Student: How does a small helical binder grip a site that mixes greasy side chains with charged groups and exposed backbone? The target is a 6-carboxy-5,6,7,8-tetrahydropterin synthase from Coriobacteriales.

Target sequence: MYGLQAEAHFDSAHFLTNYHGKCENLHGHRWRIVATITTENLADGLADNGTSRDMVLDFGAFKRLVAEIADELDHTFLVEEGSLAPSTIAALEAEGFSLTILPFRTTAENLARWIFERLVERSLPVSQVEVDETPNNRAFYSRSPEVAS

Starting binder, 72 residues: GEDEDFQALERIAKQAKDAFKTDEKRFLALFAEFNKARAAFYEKYPDPSEERRAEILIALLKMFFLSAKLNQ

Predicted structure:
Amino acid sequence: MYGLQAEAHFDSAHFLTNYHGKCENLHGHRWRIVATITTENLADGLADNGTSRDMVLDFGAFKRLVAEIADELDHTFLVEEGSLAPSTIAALEAEGFSLTILPFRTTAENLARWIFERLVERSLPVSQVEVDETPNNRAFYSRSPEVAS
Amino acid sequence: GEDEDFQALERIAKQAKDAFKTDEKRFLALFAEFNKARAAFYEKYPDPSEERRAEILIALLKMFFLSAKLNQ
Repeated sequence: MYGLQAEAHFDSAHFLTNYHGKCENLHGHRWRIVATITTENLADGLADNGTSRDMVLDFGAFKRLVAEIADELDHTFLVEEGSLAPSTIAALEAEGFSLTILPFRTTAENLARWIFERLVERSLPVSQVEVDETPNNRAFYSRSPEVAS
Repeated sequence: GEDEDFQALERIAKQAKDAFKTDEKRFLALFAEFNKARAAFYEKYPDPSEERRAEILIALLKMFFLSAKLNQ
């Protein structure tokens, strides 16, 4: 197996619904994404005029895609759908805040899976996404080697 | 009461905002003070109005995104 990794950072605030029974426990982090792609074979470069020859894939293109994901989240408030009153959402929007509304509790584990699926949608052979809230609070999502469902 | 304690939170937020451009250390200290005071506010008043929750959240987010500009 061959692999490449790319990382990016984004600054976002979030809170966790029902954490200690309090929704006002808002946290802001400089989050870190580490995406890992793996292949059994290196590219022959035929599709990109030799750019990727003897590489897992074009590292520059891979890094750009990971950075694009981070840029979408950067300087946004990550909000689980339904976790704030409509009047509060309206007030935040009136103040000019950027909101990222997500259909799940905004844990590092869920963000890792969400980012993983975003990279899959862009046709990357991603095998793992790690999301770090802080240097010491790290979570990942990876595909099991052979769990067909 | 609640209004007075909220005004104390707003004063810290205003001081932090004013300090941001000229005194990074003071801004960060005031932001930490705001977070401590905010925690104490919710401990004392666990169910404030929706309007009050939104006001506190807006103040917090403004300071967070100012602090995020320092992450280089």

Tutor: It has to cover nonpolar surface without stranding polar groups away from water. The starting binder lays its third helix across the target's Leu26, Phe77, Leu92 and Phe97, while its second helix meets the target loop around Glu24. All structures and outcomes here are computed, not measured, and each effect comes from comparing predicted interfaces.

Student: What does A68N do, near the end of the binder's third helix?

Tutor: The design ranks worse, so we keep the starting one. Ala68 rests against the target's Asp11, and Asn does the same without adding a hydrogen bond. Perhaps the amide gives up water and gets nothing back.

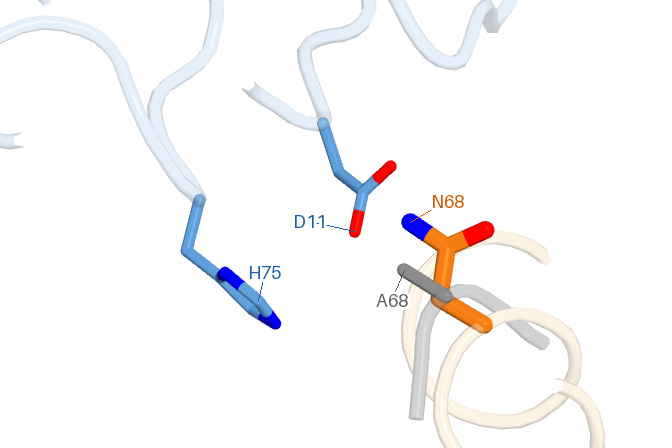
A68N beside target Asp11 and His75, with the old side chain gray, the new one orange and target residues blue. Only one of the repeated predictions is pictured each time, with dashes for its possible hydrogen bonds; only those that persist from model to model count as bonds in the text.

Student: And L60G, in the same helix?

Tutor: The modelled interface improves, and this becomes the working design. Leu60 lies against the target's Leu26, which Gly hardly reaches. The binder's Arg38 moves its hydrogen bond from the backbone of target Glu24 to that of Leu26, and binder Tyr42 and Arg53 let go of Glu24. Removing bulk may let the loop settle differently, though the contacts alone don't explain the gain.

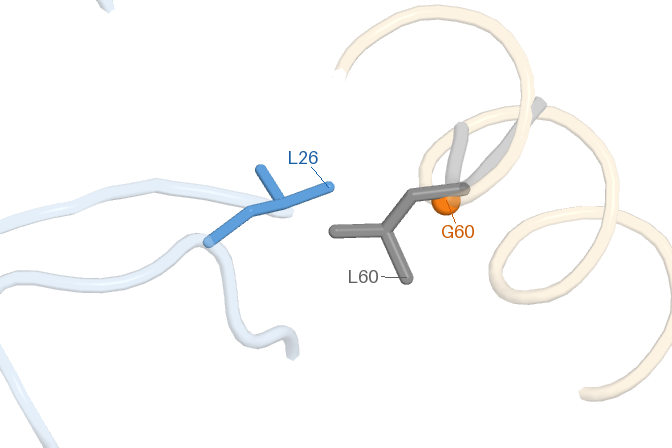
L60G next to target Leu26.

Student: What about E55K, L57I and K62R, all in the third helix?

Tutor: The ranking is about level, and the working design stays. Binder position 55 has no lasting target contact either way. Leu57 touches the target's Leu26, Phe77, Leu84 and Leu92, while Ile keeps only Phe77. Arg62, positive like Lys, preserves the salt bridge to target Glu95 and the contact with Phe97.

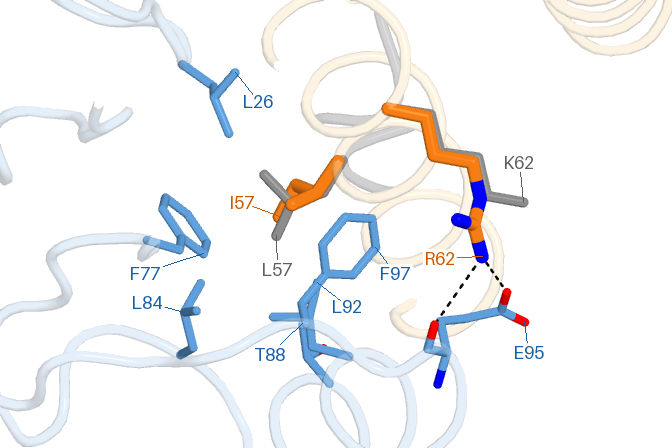
L57I and K62R with target Leu26, Phe77, Leu92, Glu95 and Phe97.

Student: Suppose we combine L57H, L61V and F64H.

Tutor: Predicted affinity falls sharply, and the set is dropped. Besides Leu57's contacts, it puts at risk those of binder Leu61 with target Leu26, Phe77 and Phe97, and of binder Phe64 with target Asp11, Ser12, Ala13 and Gly28. No reliable placement emerges. Polar rings and a shorter branch probably cover this surface poorly, but their effects can't be separated.

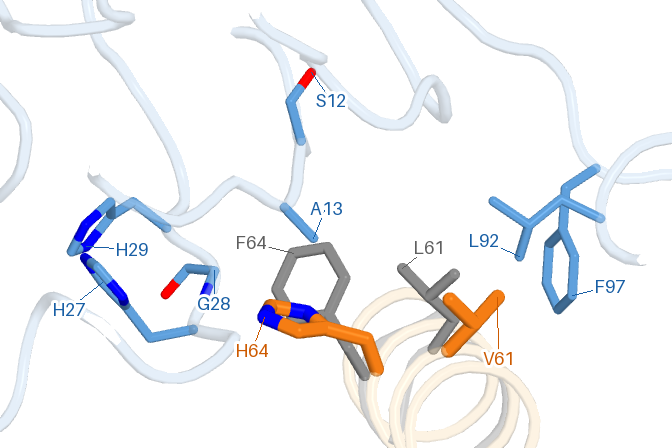
F64H and L61V overlaid on the earlier pose, near target Ala13, Gly28 and Phe97.

Student: How do N35E and R38S, in the second helix, fare with L57I?

Tutor: The calculation favors them, and all three enter the working design. Asn35 has no steady partner, whereas Glu35 makes a backbone hydrogen bond with target Asn25. Ser38 also bonds to Asn25, replacing Arg's hold on target Leu26. Ile57 keeps target Phe77 and Leu92, binder Tyr42 settles against target Glu24 and Asn25, and binder Arg53 meets target Cys23. Better pairing with the loop is a plausible cause, though no replacement is isolated.

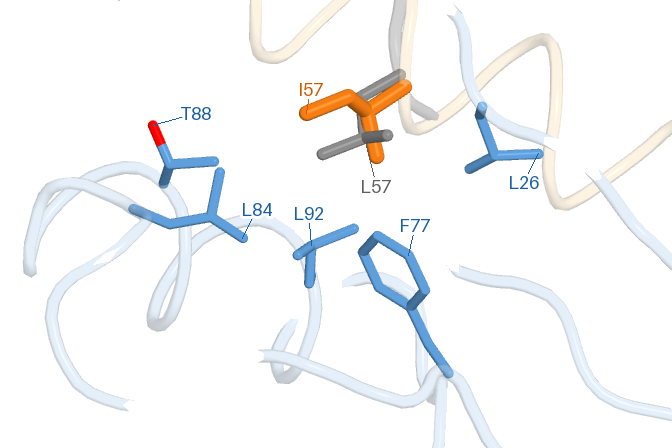
L57I among target Leu26, Phe77, Leu84 and Leu92.

Student: Where do A39R, F64E and F65Q lead?

Tutor: To a far worse rank, so none is kept. Binder Ala39 only grazes target Asn25, but Phe64 covers the target from Asp11 to Ala13 plus Gly28 and His29, and Phe65 lies on target His75, Thr76 and Phe97. The variant's position is too uncertain to read contacts from. Losing both rings, with a new acid near Asp11, is a likely cost.

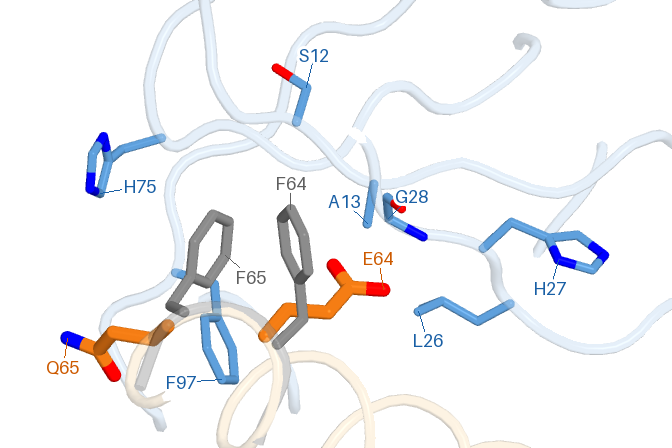
F64E and F65Q overlaid on the earlier pose, near target Ala13, Gly28, His75 and Phe97.

Student: And S38Y, E43Q and F65H?

Tutor: The modelled interface deteriorates, and we set them aside. Tyr38 leans on target Leu26, giving up Ser's hydrogen bond to Asn25, and binder Glu35 loses its bond there too. His65 retains target His75 and Phe97 but not Thr76. Binder position 43 has no steady contact before or after. Either the loop or the ring change could be responsible.

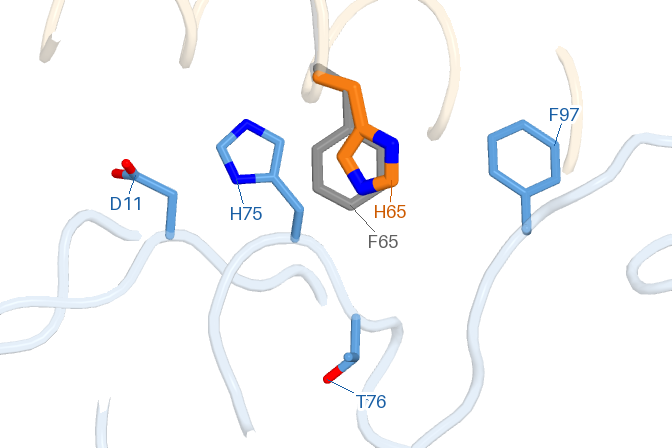
F65H with target Asp11, His75, Thr76 and Phe97.

Student: What if acids are exchanged, with D3E, E35D and E50D?

Tutor: Predicted affinity rises, and the working design takes all three. Binder position 3, in the first helix, stays out of contact. Asp35 keeps the backbone bond with target Asn25 and adds further hydrogen bonding to it. Asp50, in the third helix, still touches target Ala85 but loses Glu's bond to Thr88. Binder Pro46 and Arg53 gain bonds to the backbone of target Cys23 and Glu24, respectively. A closer fit along the loop may explain the joint gain.

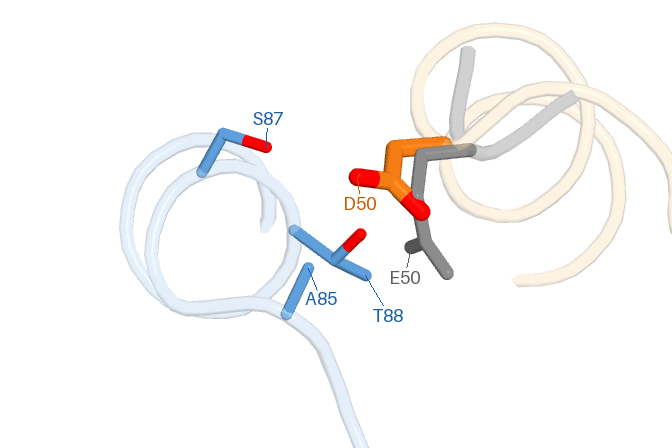
E50D beside target Ala85, Ser87 and Thr88.

Student: What happens with A39I alone?

Tutor: It is disfavored by the calculation, so Ala stays. Ile reaches target Lys22 and Asn25, where Ala only brushes Asn25. However, binder Asp35 loses its backbone bond with Asn25, Tyr42 leaves target Cys23, and the salt bridge that binder Glu43 now makes with Lys22 breaks. The extra bulk seems to displace more useful contacts.

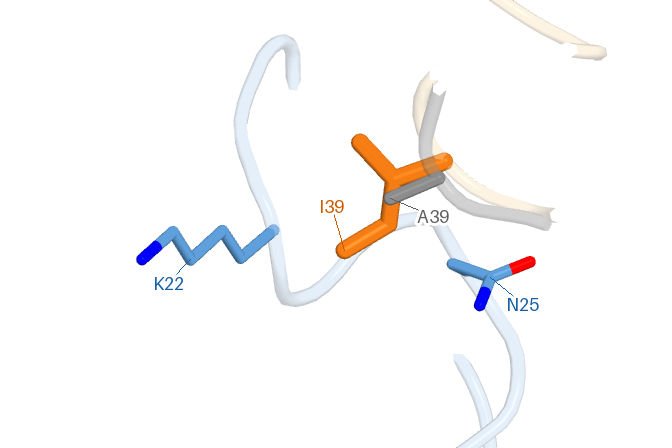
A39I with target Lys22 and Asn25.

Student: How about Y42L, R53L and K62E?

Tutor: That design ranks far worse and is discarded. The binder shifts: Leu42 meets target Asp48 and Asn49 instead of Cys23 through Asn25, Leu53 has no lasting partner, and Glu62 bonds to target Ser123 instead of Glu95. Leucine cannot supply Arg53's hydrogen bond, and Glu95 could repel an acid, so several causes are possible.

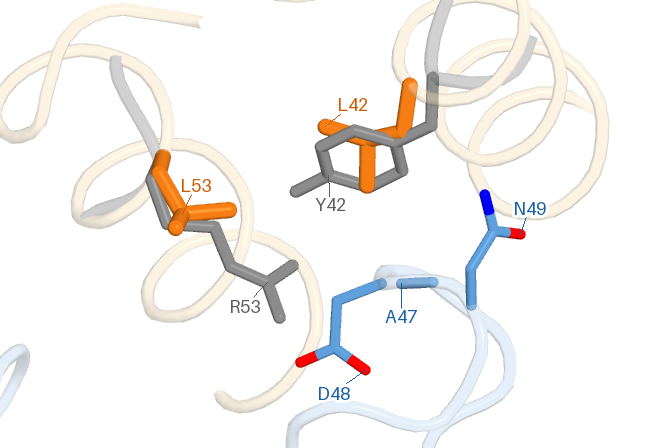
Y42L and R53L near target Ala47, Asp48 and Asn49, with the old binder overlaid on the new pose.

Student: What does F65G do?

Tutor: It is predicted to diminish binding, so Phe remains. Gly keeps none of the ring's contacts with target His75, Thr76 and Phe97, and binder Pro46 also slips off target Lys22 and Cys23. This single replacement suggests that the ring provides useful cover.

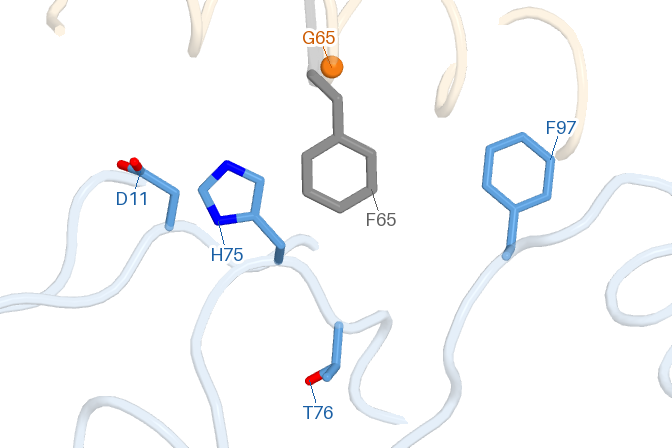
F65G with target Asp11, His75, Thr76 and Phe97.

Student: And L61N?

Tutor: Predicted affinity falls steeply, and Leu is retained. Leu61 sits among target Leu26, Phe77 and Phe97, and with Asn the model cannot place the binder with confidence. The two are similar in size, so the likely problem is burying an amide among side chains that offer it no hydrogen bonds.

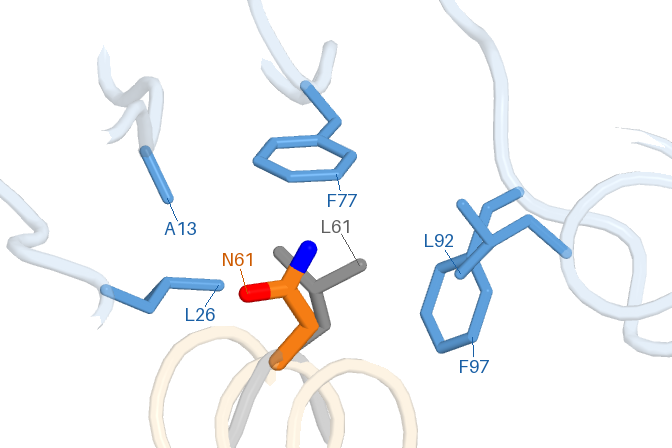
L61N overlaid on the earlier pose, among target Leu26, Phe77, Leu92 and Phe97.

Student: What comes of D35R, L61F and A68G?

Tutor: The calculation strongly disfavors them, and the working design stands. No trustworthy pose remains. Arg35 may upset Asp's bonding to target Asn25, Phe61 may crowd the space between target Leu26, Phe77 and Phe97, and Gly68 removes the methyl by target Asp11 while making the helix more flexible. Blame can't be assigned.

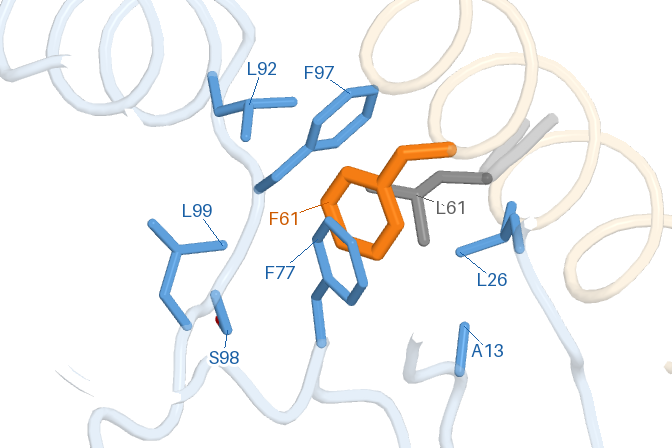
L61F near target Ala13, Leu26, Phe77 and Phe97.

Student: And S38L, I57M and Q72Y?

Tutor: The modelled interface deteriorates greatly, so these are left behind. Leu38 touches target Asn25 but cannot bond as Ser does. Met57 adds target Phe15 and Leu26 while losing Leu92. At the binder's tip, Tyr72 loses Gln's faint contact with target His75. Binder Asp35 and Tyr42 also lose part of their hold on the loop, which may outweigh the added nonpolar contact.

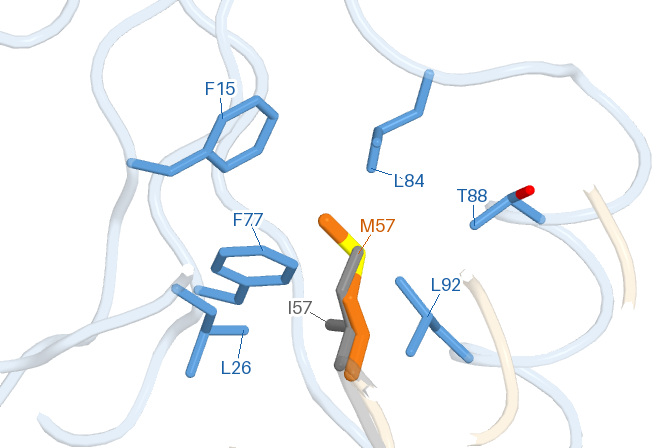
I57M among target Phe15, Leu26, Phe77, Leu84 and Leu92.

Student: What does K62N change?

Tutor: Predicted affinity is essentially unchanged, and Lys stays. Asn gives up the salt bridge to target Glu95 and only skims Phe97, while binder Asp50 gains a backbone bond with target Thr88. Either that compensates, or the bridge is worth little, as is common for charges exposed to water.

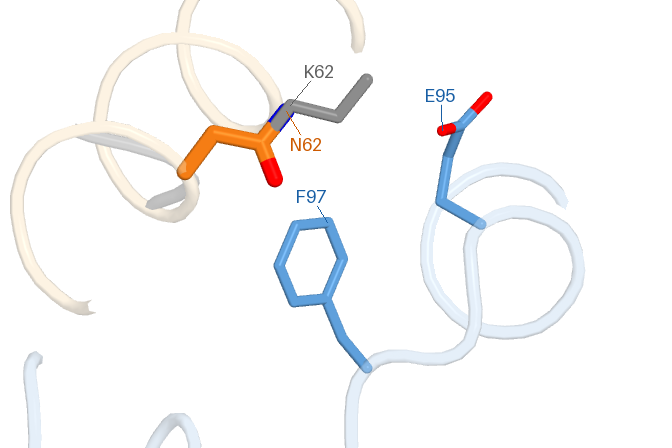
K62N beside target Glu95 and Phe97.

Student: And Y42W, in the second helix?

Tutor: It ranks worse, so we keep Tyr, which spans target Cys23, Glu24 and Asn25. Trp touches only Asn25, though it hydrogen bonds there. Binder Glu43 and Pro46 lose their hold on target Lys22 and Cys23, suggesting that the larger ring unseats the loop.

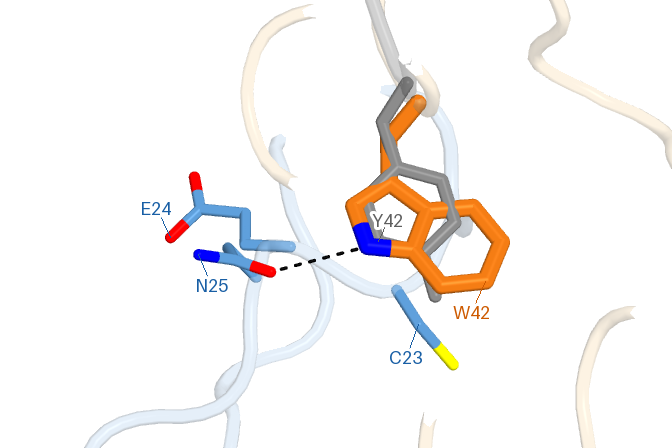
Y42W with target Cys23, Glu24 and Asn25.

Student: What about D47S, L61W and F64N?

Tutor: They are predicted to diminish binding severely and are not adopted. Asp47, in the binder loop before the third helix, scarcely reaches target Gly21, whereas Leu61 and Phe64 are central contacts. The variant finds no dependable pose. Trp may be too large beside target Phe77 and Phe97, and Asn too small and polar to cover target Ala13 and Gly28.

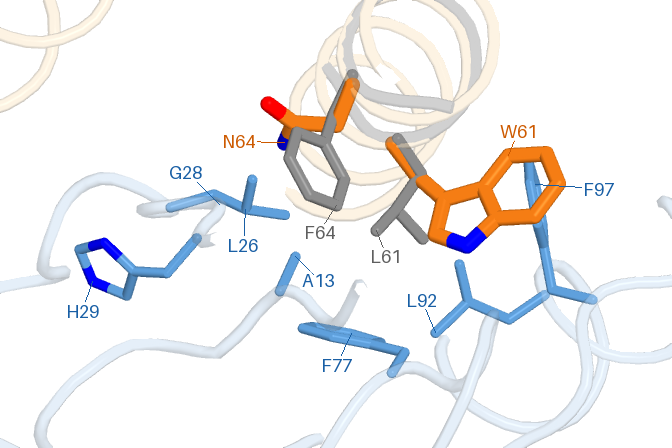
L61W and F64N overlaid on the earlier pose, near target Ala13, Gly28, Phe77 and Phe97.

Student: Which design comes out best overall?

Tutor: The one carrying D3E, N35D, R38S, E50D, L57I and L60G. It ranks far better than the start, and its predicted interface is confident.

Final sequence: GEEEDFQALERIAKQAKDAFKTDEKRFLALFAEFDKASAAFYEKYPDPSDERRAEIIIAGLKMFFLSAKLNQ

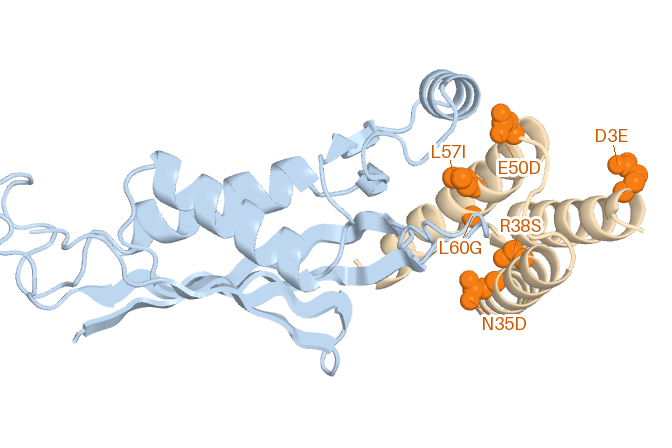
The whole final complex, with the target pale blue, the binder pale orange and side chains that differ from the start as orange spheres.

Student: So what does this target want from a binder?

Tutor: The predictions favor a nonpolar face on the third helix: Leu61 against target Leu26, Phe77 and Phe97, flanked by Ile57 and Ile58, with Phe64 over target Ala13 and Gly28 and Phe65 by target His75. Evidence is most direct for binder positions 61 and 65, since 64 only changes in combinations. They also favor little bulk on the binder nearby, with Gly60 and Ala68, while position 62 tolerates losing its positive charge.

Along the target loop from Lys22 to Asn25, they favor fitted polar contacts: binder Asp35 and Ser38 bonding to Asn25, Tyr42 lying along the loop, Glu43 paired with Lys22, and Pro46 and Arg53 holding the backbone. They disfavor a polar residue at binder position 61, stripping the ring from 65, and extra bulk at 39 or 42, where new contacts come at the expense of the loop's polar bonds.